Student: The target is a putative endonuclease from Algoriphagus, and the binder is a nanobody.

Target sequence: MAALYVLFSEKLNKYYVGACTNLERRLYEHDIGHSKFTSTGIPWILVYQETFDDLQAAKRRESQIKKMKSRKYIEVLISSVQ

Starting nanobody: QVQLQESGGGLVQAGGSLRLSCAASGSSFRIYAAGWYRQAPGKEREFVAAILGNGETYYRDSVKGRFTISRDNAKNTVYLQMNSLKPEDTAVYYCAALVRISGRFGLYWGQGTQVTVSS

The two are predicted to dock like this:
């Protein structure tokens, strides 16, 4: 199991998009500043997630979302009710 | 202008239960994601539980099966039902919510509520 996830930082007013196999551990790593990409924006909150069978699928989804380079696109995903 | 108010914290014996509430108030808004975070003295803030816009929930492993996050959209309130409490659950619990006001997203935090679990 793997996840595509989106975090939000109030401090930076920014979203972060990531993919991982262990979301609890990844959230912990973000919170203690062990990720250089997110350490300046602590605390981060989880605002969106999609689950995948494997990490490769989650990373493809991550890349797809990042290629949009669009805050509005991320906010459309967060607003979607399934 | 949204304010989050936690309530329901207190002192409880190990094995007991508490229900935390996080009531959101303010101008017309909708909650899209919310979560509970906690911080014990001398430790870093840690994730506890989240409820997302699609209704999906996620929990840290150490609370899975004991804690339940839920929300009541009509009351703009997020809950954390905490059962089988342990001394290591002792912390200040904070709620956070991503809300939409007039088409813009904003993140708000509560002030925190103390939960103390005695052995």
């Amino acid at each position: 199991m793997a996840a595509l996830y989106v975090l939000f930082s109030e401090k930076l007013n920014k979203y972060y998009v990531g993919a991982c196999t262990n979301l609890e551990r990844r959230l912990y790593e973000h919170d203690i500043g062990h990720s250089k990409f997110t350490s300046t924006g602590i605390p981060w909150i989880l605002v969106y997630q999609e689950t995948f069978d494997d990490l490769q699928a989650a990373k493809r989804r991550e890349s797809q979302i990042k290629k949009m380079k669009s805050r509005k696109y991320i906010e459309v995903l967060i607003s979607s009710v399934q | 202008q949204v304010q989050l108010q936690e309530s329901g914290g207190g002192l409880v014996q190990a094995g007991g239960s508490l229900r935390l509430s996080c009531a959101a108030s303010g101008s017309s808004f909708r909650i899209y994601a919310a979560g509970w975070y906690r911080q014990a003295p001398g430790k870093e803030r840690e994730f506890v539980a989240a409820i997302l816009g699609n209704g999906e929930t996620y929990y840290r492993d150490s609370v899975k099966g004991r804690f339940t996050i839920s929300r009541d959209n009509a009351k703009n309130t997020v809950y954390l039902q905490m059962n089988s409490l342990k001394p290591e659950d002792t912390a200040v619990y904070y709620c956070a919510a991503l809300v939409r006001i007039s088409g813009r997203f904003g993140l708000y935090w509560g002030q925190g509520t103390q939960v103390t679990v005695s052995s």

What is the site like?

Tutor: All structures and outcomes here are computed rather than measured, so real binding may differ. Numbering is sequential along each chain, without an antibody scheme. The site centers on a largely hydrophobic target strand, Ile45 to Gln49. On one side is a helix bearing Leu23, Glu24 and Leu27; on the other are Phe8, Tyr15 and a helix bearing Ile78 and Ser79.

Student: Each mutant is built on the best design so far, the incumbent, and compared with it. What does glutamate in place of the binder's Ala50, in CDR2, do?

Tutor: It brings a large predicted loss. Ala50 only grazes target Leu46, and the mutant has no reliable placement. There may be too little room for a longer, charged side chain beside that hydrophobic strand.

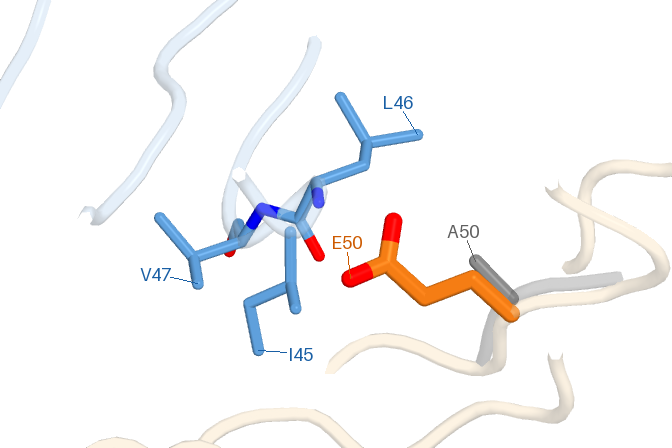
Glutamate (orange) in place of Ala50 (gray), overlaid on the earlier pose, with target Ile45, Leu46 and Val47 in blue. These views use one predicted model apiece and draw its polar contacts as dashes; only those that persist from model to model count as bonds in the text.

Student: And isoleucine in place of Leu52 in CDR2, with asparagine in place of Leu107 in CDR3?

Tutor: The modelled interface deteriorates. Leu52 lies along target Leu46 through Gln49, whereas isoleucine misses Leu46. Asn107 keeps leucine's neighbors and adds hydrogen bonds to target Glu10, but binder Ala96 loses target Ile45. The new bonds apparently do not repay the lost packing.

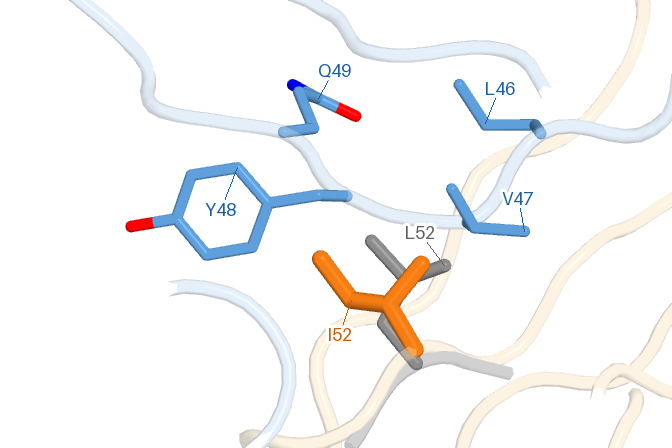
Isoleucine in place of Leu52, beside target Leu46 through Gln49.

Student: What about isoleucine in place of Gly53 and tryptophan in place of Tyr58, both in CDR2, plus glutamate in place of Leu107?

Tutor: That is computed to be strongly unfavorable. Tyr58 rests on target Leu23 and Leu46, and Leu107 on target Phe8, Glu10 and Ile45. The mutant finds no dependable pose. Repulsion from Glu10 could contribute, as could the added bulk.

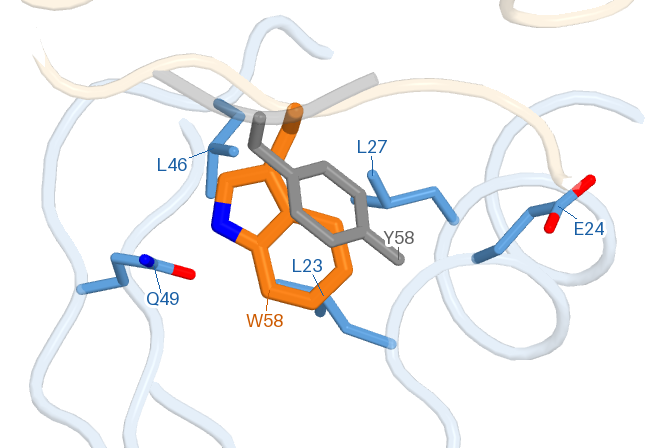
Tryptophan in place of Tyr58, near target Leu23, Glu24 and Leu46.

Student: Within CDR3, what of lysine in place of both Arg100 and Arg104, and threonine in place of Leu107?

Tutor: Predicted affinity is about level, so the starting design stays. Position 100 loses its hydrogen bond to target Ser79, and 104 has no lasting contact either way. Thr107 still meets target Phe8 and Ile45, and a new salt bridge from binder Arg45 to target Asp31 may offset the loss.

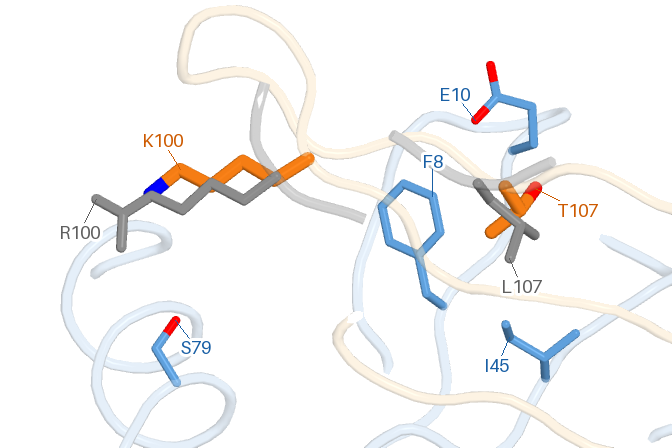
Threonine in place of Leu107 and lysine in place of Arg100, with target Phe8, Glu10, Ile45 and Ser79.

Student: And in CDR2, leucine in place of Ala50, phenylalanine in place of Asn54 and alanine in place of Tyr58?

Tutor: This is a far poorer predicted binder, with no settled pose. Alanine removes the ring that covers target Leu23 and Leu46, while leucine may crowd the strand. Their effects cannot be separated.

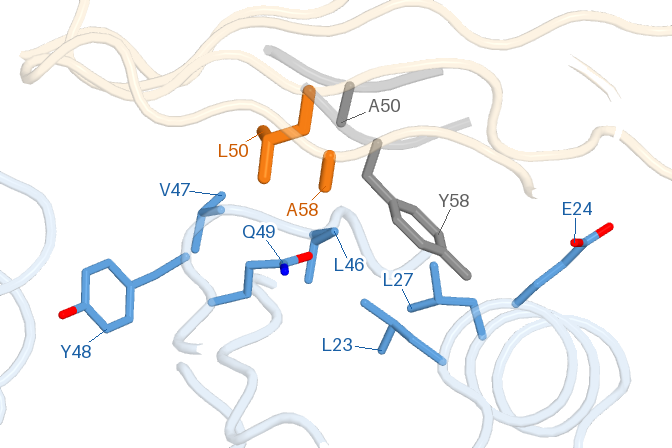
Alanine in place of Tyr58 and leucine in place of Ala50, near target Leu23, Leu27 and Leu46.

Student: How about methionine in place of Arg30 in CDR1, phenylalanine in place of Leu52 and tyrosine in place of Gly53?

Tutor: Predicted affinity falls sharply, and the placement becomes uncertain. Arg30 has no stable target contact, so suspicion falls on the two adjacent rings, which may not fit where Leu52 meets the strand.

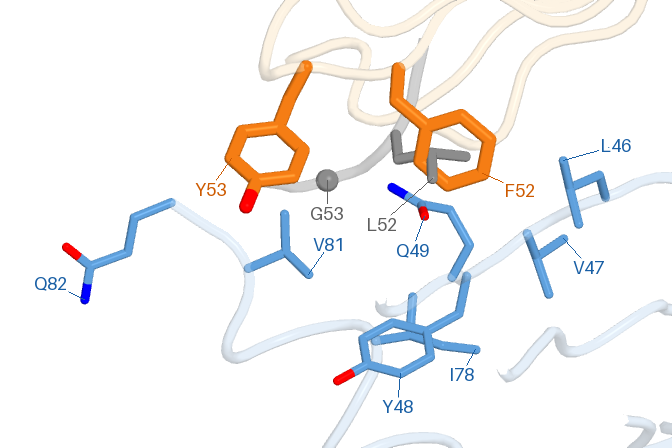
Phenylalanine in place of Leu52 and tyrosine in place of Gly53, near target Val47, Tyr48 and Ile78.

Student: Suppose phenylalanine in place of Leu52 comes with lysine in place of Ala33, in CDR1?

Tutor: The prediction is essentially unchanged, and the incumbent stays. The pose differs, however. Both positions leave target Val47: Lys33 forms a salt bridge with target Asp31, and Phe52 lies against target Glu24 and Leu27. This says little about whether either fits the original pose.

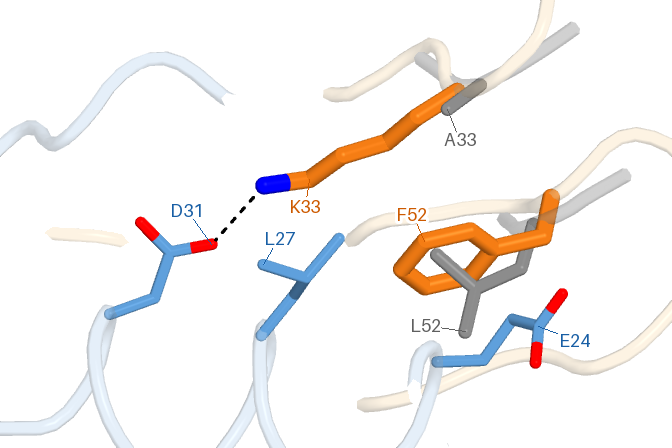
Phenylalanine in place of Leu52 and lysine in place of Ala33, with the old binder overlaid on the new pose, near target Glu24, Leu27 and Asp31.

Student: What about asparagine in place of Tyr32 in CDR1, serine in place of Tyr58 and tryptophan in place of Ala96 in CDR3?

Tutor: The modelled interface improves, and this becomes the incumbent. Position 32 trades contact with target Ser79 for packing and a hydrogen bond at Ile78. Ser58 gives up tyrosine's contacts but hydrogen-bonds to target Gln49. Trp96 offers target Ile45 more hydrophobic surface than alanine does. No single substitution can take the credit.

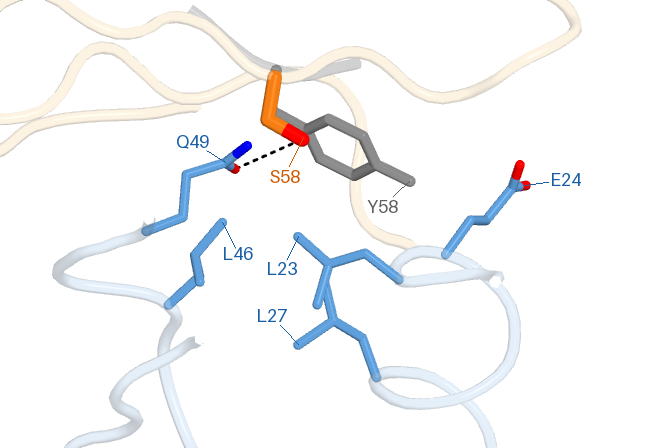
Serine in place of Tyr58, near target Leu23, Leu46 and Gln49.

Student: From there, tyrosine in place of Asn54 and asparagine in place of Leu107?

Tutor: The predicted loss is large, with no trustworthy pose. In the incumbent, Asn54 touches target Tyr48 and Gln82 and hydrogen-bonds to the Gln49 backbone. A ring may disrupt that fit, while Asn107 removes a hydrophobic partner for target Phe8 and Ile45.

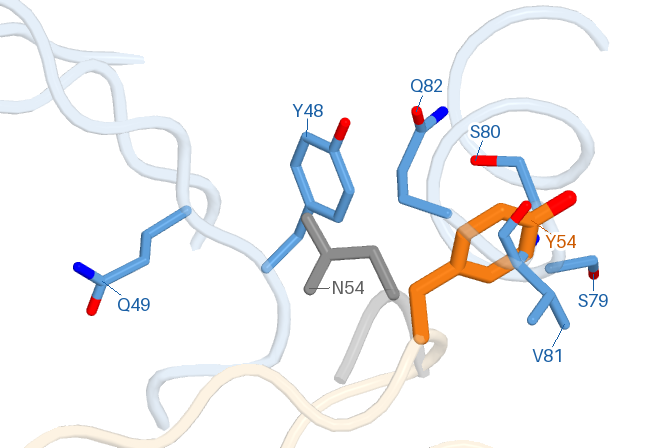
Tyrosine in place of Asn54, overlaid on the earlier pose, near target Tyr48, Gln49 and Gln82.

Student: And asparagine in place of Ser58, with phenylalanine in place of Leu98 in CDR3?

Tutor: The pair is computed to be favorable and is carried forward. Asn58 keeps the bond to target Gln49 while reaching Leu23 and Leu46. Where Leu98 meets only target Val47, phenylalanine spans Phe8, Tyr15, Val47 and Ile78, a hydrophobic patch that seems suited to a broad ring.

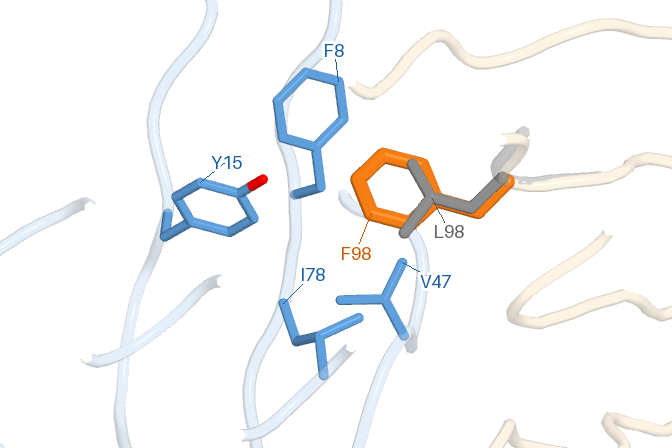
Phenylalanine in place of Leu98, with target Phe8, Tyr15, Val47 and Ile78.

Student: What does tyrosine in place of Asn32 do alone?

Tutor: Predicted affinity rises, giving a new incumbent. The restored tyrosine gives up the hydrogen bond to target Ile78's backbone but lies across Ile78, Ser79 and Gln82. Broader coverage seems worth more than that bond. Evidently a favorable combination can include a substitution worth undoing.

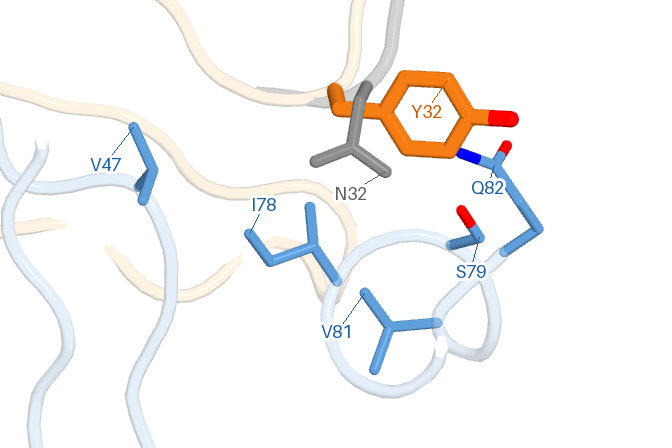
Tyrosine in place of Asn32, near target Ile78, Ser79 and Gln82.

Student: Next, proline in place of Glu56 in CDR2, and lysine in place of Arg100?

Tutor: This is a better predicted binder, and both are kept. Pro56 stays against target Gln49 without glutamate's hydrogen bonds to Gln49 and Thr51, and Lys100 preserves the bond to target Ser79. Binder Asn58 gains target Leu27, while binder Tyr59 and Lys64 engage target Glu24. Proline might steady the loop, though its effect is not isolated.

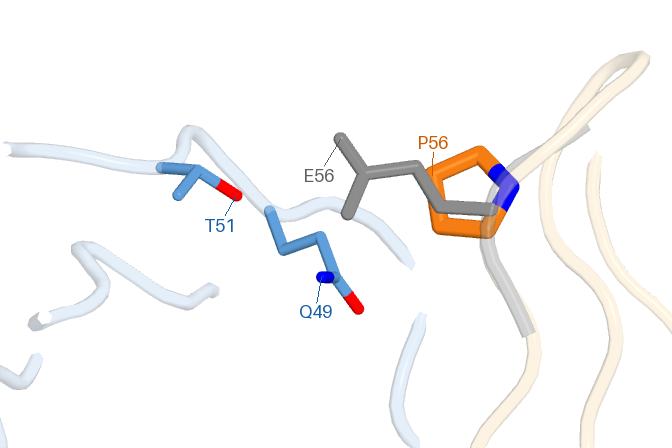
Proline in place of Glu56, beside target Gln49 and Thr51.

Student: What of asparagine in place of Tyr32, with proline in place of Phe105 in CDR3?

Tutor: Predicted affinity falls. Position 32 keeps target Ile78 but loses Ser79, and position 105 keeps target Glu75 but loses Ile78. Removing both rings probably leaves that helix less well covered.

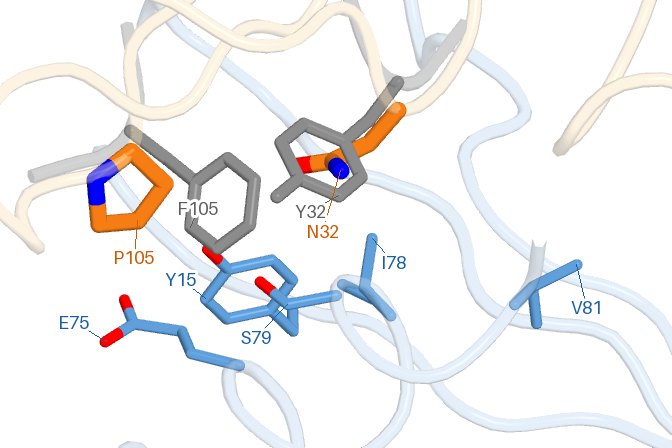
Asparagine in place of Tyr32 and proline in place of Phe105, near target Glu75, Ile78 and Ser79.

Student: And serine in place of Leu52, methionine in place of Thr57 and phenylalanine in place of Asn58?

Tutor: Together they are computed to be unfavorable. Leucine's hold on four target strand residues shrinks to a glancing contact with Gln49. Phe58 still packs but loses target Leu27 and the hydrogen bond to Gln49, while position 57 stays peripheral. Lost strand coverage is a plausible cause.

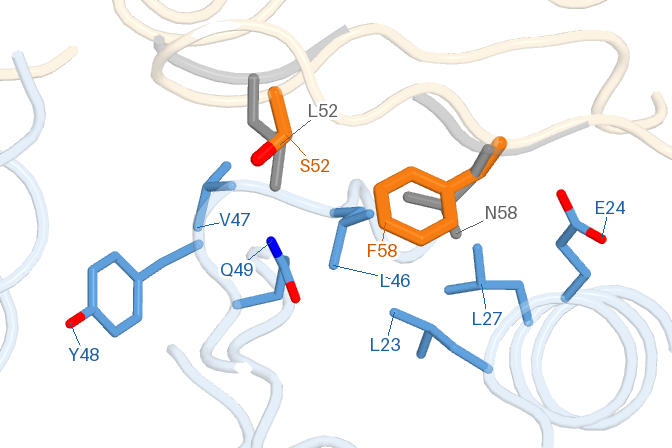
Phenylalanine in place of Asn58 and serine in place of Leu52, near target Leu23, Leu46 and Gln49.

Student: In CDR3, what about valine in place of Ile101 and glutamine in place of Leu107?

Tutor: The modelled interface deteriorates greatly. Position 101 makes no regular contact either way. Gln107 retains target Phe8, Glu10 and Ile45 and adds hydrogen bonds, but binder Tyr37 loses target Pro43 and Ile45, and binder Asn58 loses target Leu27. With other contacts gained, these shifts do not readily explain so large a loss.

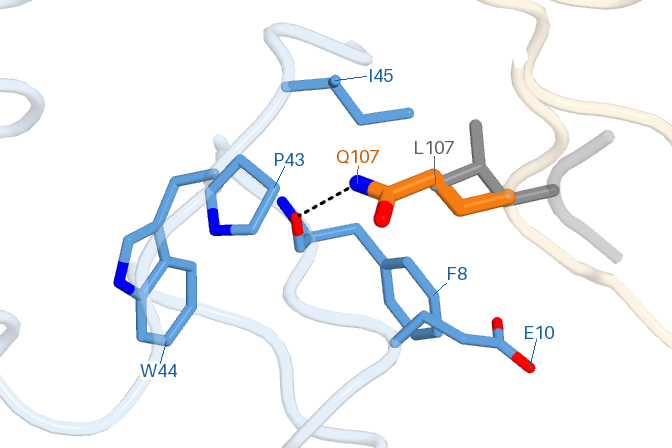
Glutamine in place of Leu107, near target Phe8, Glu10 and Ile45.

Student: What happens with just leucine in place of Phe98?

Tutor: It makes a poorer predicted binder, so phenylalanine stays. Leucine retains target Val47 but loses Phe8, Tyr15 and Ile78. This substitution isolates the ring's contribution, which likely comes from filling that patch.

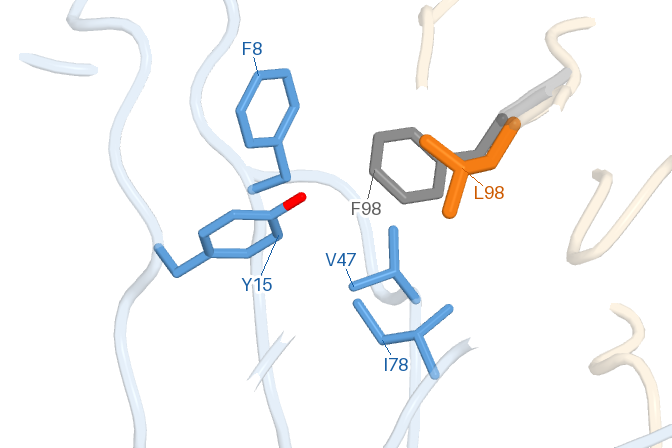
Leucine in place of Phe98, with target Phe8, Tyr15, Val47 and Ile78.

Student: And isoleucine in place of Leu52, with phenylalanine in place of Gly53?

Tutor: Predicted affinity holds about steady, and neither is adopted. Ile52 covers target Leu46 through Tyr48, missing Gln49, and Phe53 merely brushes target Gln82. Position 53 can therefore accept a ring here, so bulk there need not explain the earlier losses.

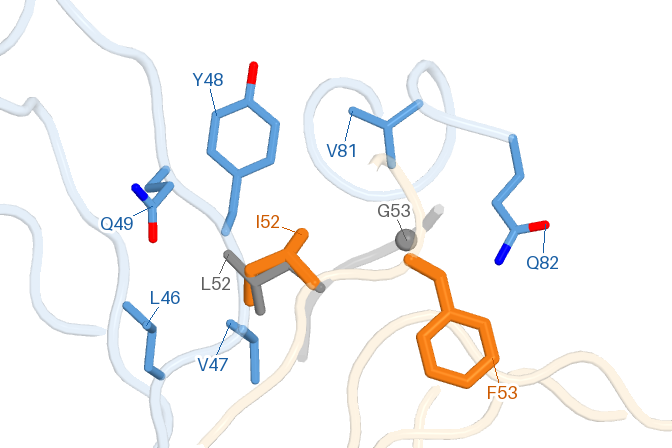
Isoleucine in place of Leu52 and phenylalanine in place of Gly53, near target Leu46 through Gln49 and Gln82.

Student: How about tyrosine in place of Ala33 and arginine in place of Phe105?

Tutor: A large predicted loss follows, without a credible pose. Ala33 sits close to target Leu46 and Val47, where tyrosine may not fit. Arginine could in principle pair with target Glu75, but it replaces a ring resting on Ile78. Either could be responsible.

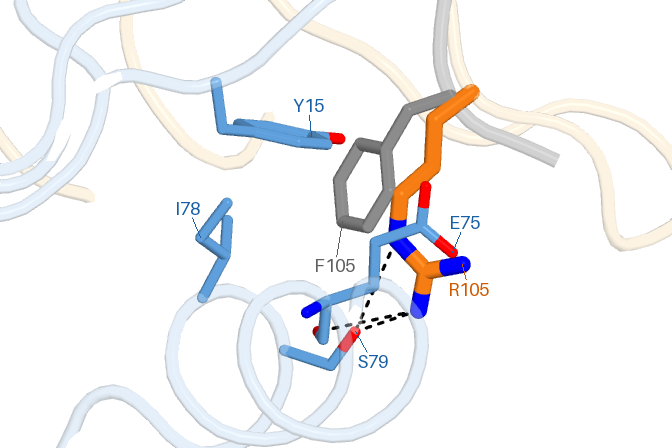
Arginine in place of Phe105, near target Glu75, Ile78 and Ser79.

Student: And tyrosine in place of Trp96, with arginine in place of Gly106 in CDR3?

Tutor: That is a predicted gain, and both are kept. Tyr96 meets target Ile45 as tryptophan does, and position 106 remains without steady contact. Binder Trp109 gains target Pro43, while binder Leu107 loses target Phe8. These small shifts leave the cause unclear.

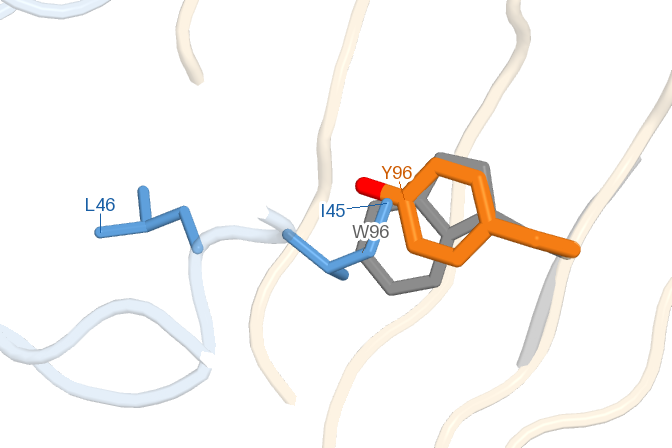
Tyrosine in place of Trp96, beside target Ile45 and Leu46.

Student: Which design is best overall?

Tutor: This last incumbent, a far better predicted binder than the start, with a confidently modelled interface. It carries Pro56, Asn58, Tyr96, Phe98, Lys100 and Arg106.

Final sequence: QVQLQESGGGLVQAGGSLRLSCAASGSSFRIYAAGWYRQAPGKEREFVAAILGNGPTNYRDSVKGRFTISRDNAKNTVYLQMNSLKPEDTAVYYCYAFVKISGRFRLYWGQGTQVTVSS

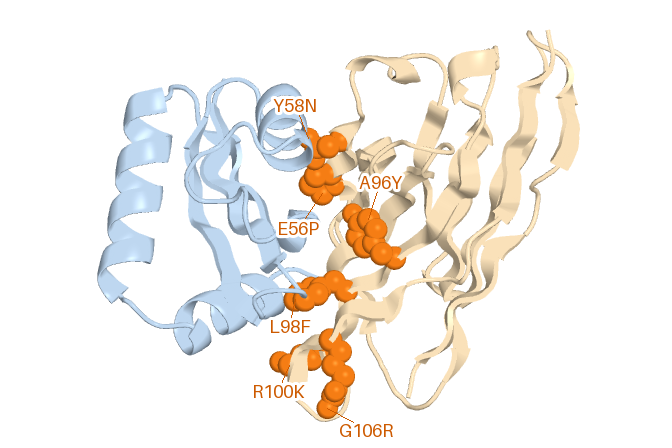
The final complex, with the target pale blue, the binder pale orange and side chains that differ from the start as orange spheres.

Student: So what does this target want from a binder?

Tutor: The predictions favor hydrophobic coverage of the central strand and its neighboring patch. The clearest evidence is for two binder rings: Phe98 among target Phe8, Tyr15, Val47 and Ile78, and Tyr32 over target Ile78 and Ser79. Combined substitutions suggest a branched aliphatic residue at binder position 52, aromatics at 96 and 105, proline at 56, and asparagine at 58, which both packs and hydrogen-bonds. Framework Tyr37 and Trp109 help cover target Ile45.

The predictions also favor keeping binder position 50 small, and probably 33 in this pose. They argue against stripping away the rings over target Ile78, and for caution with polar residues at binder position 107: mutants with asparagine, glutamate or glutamine there all show predicted losses, though always alongside other substitutions, and the one with threonine breaks even. Extra hydrogen bonds do not reliably replace lost packing.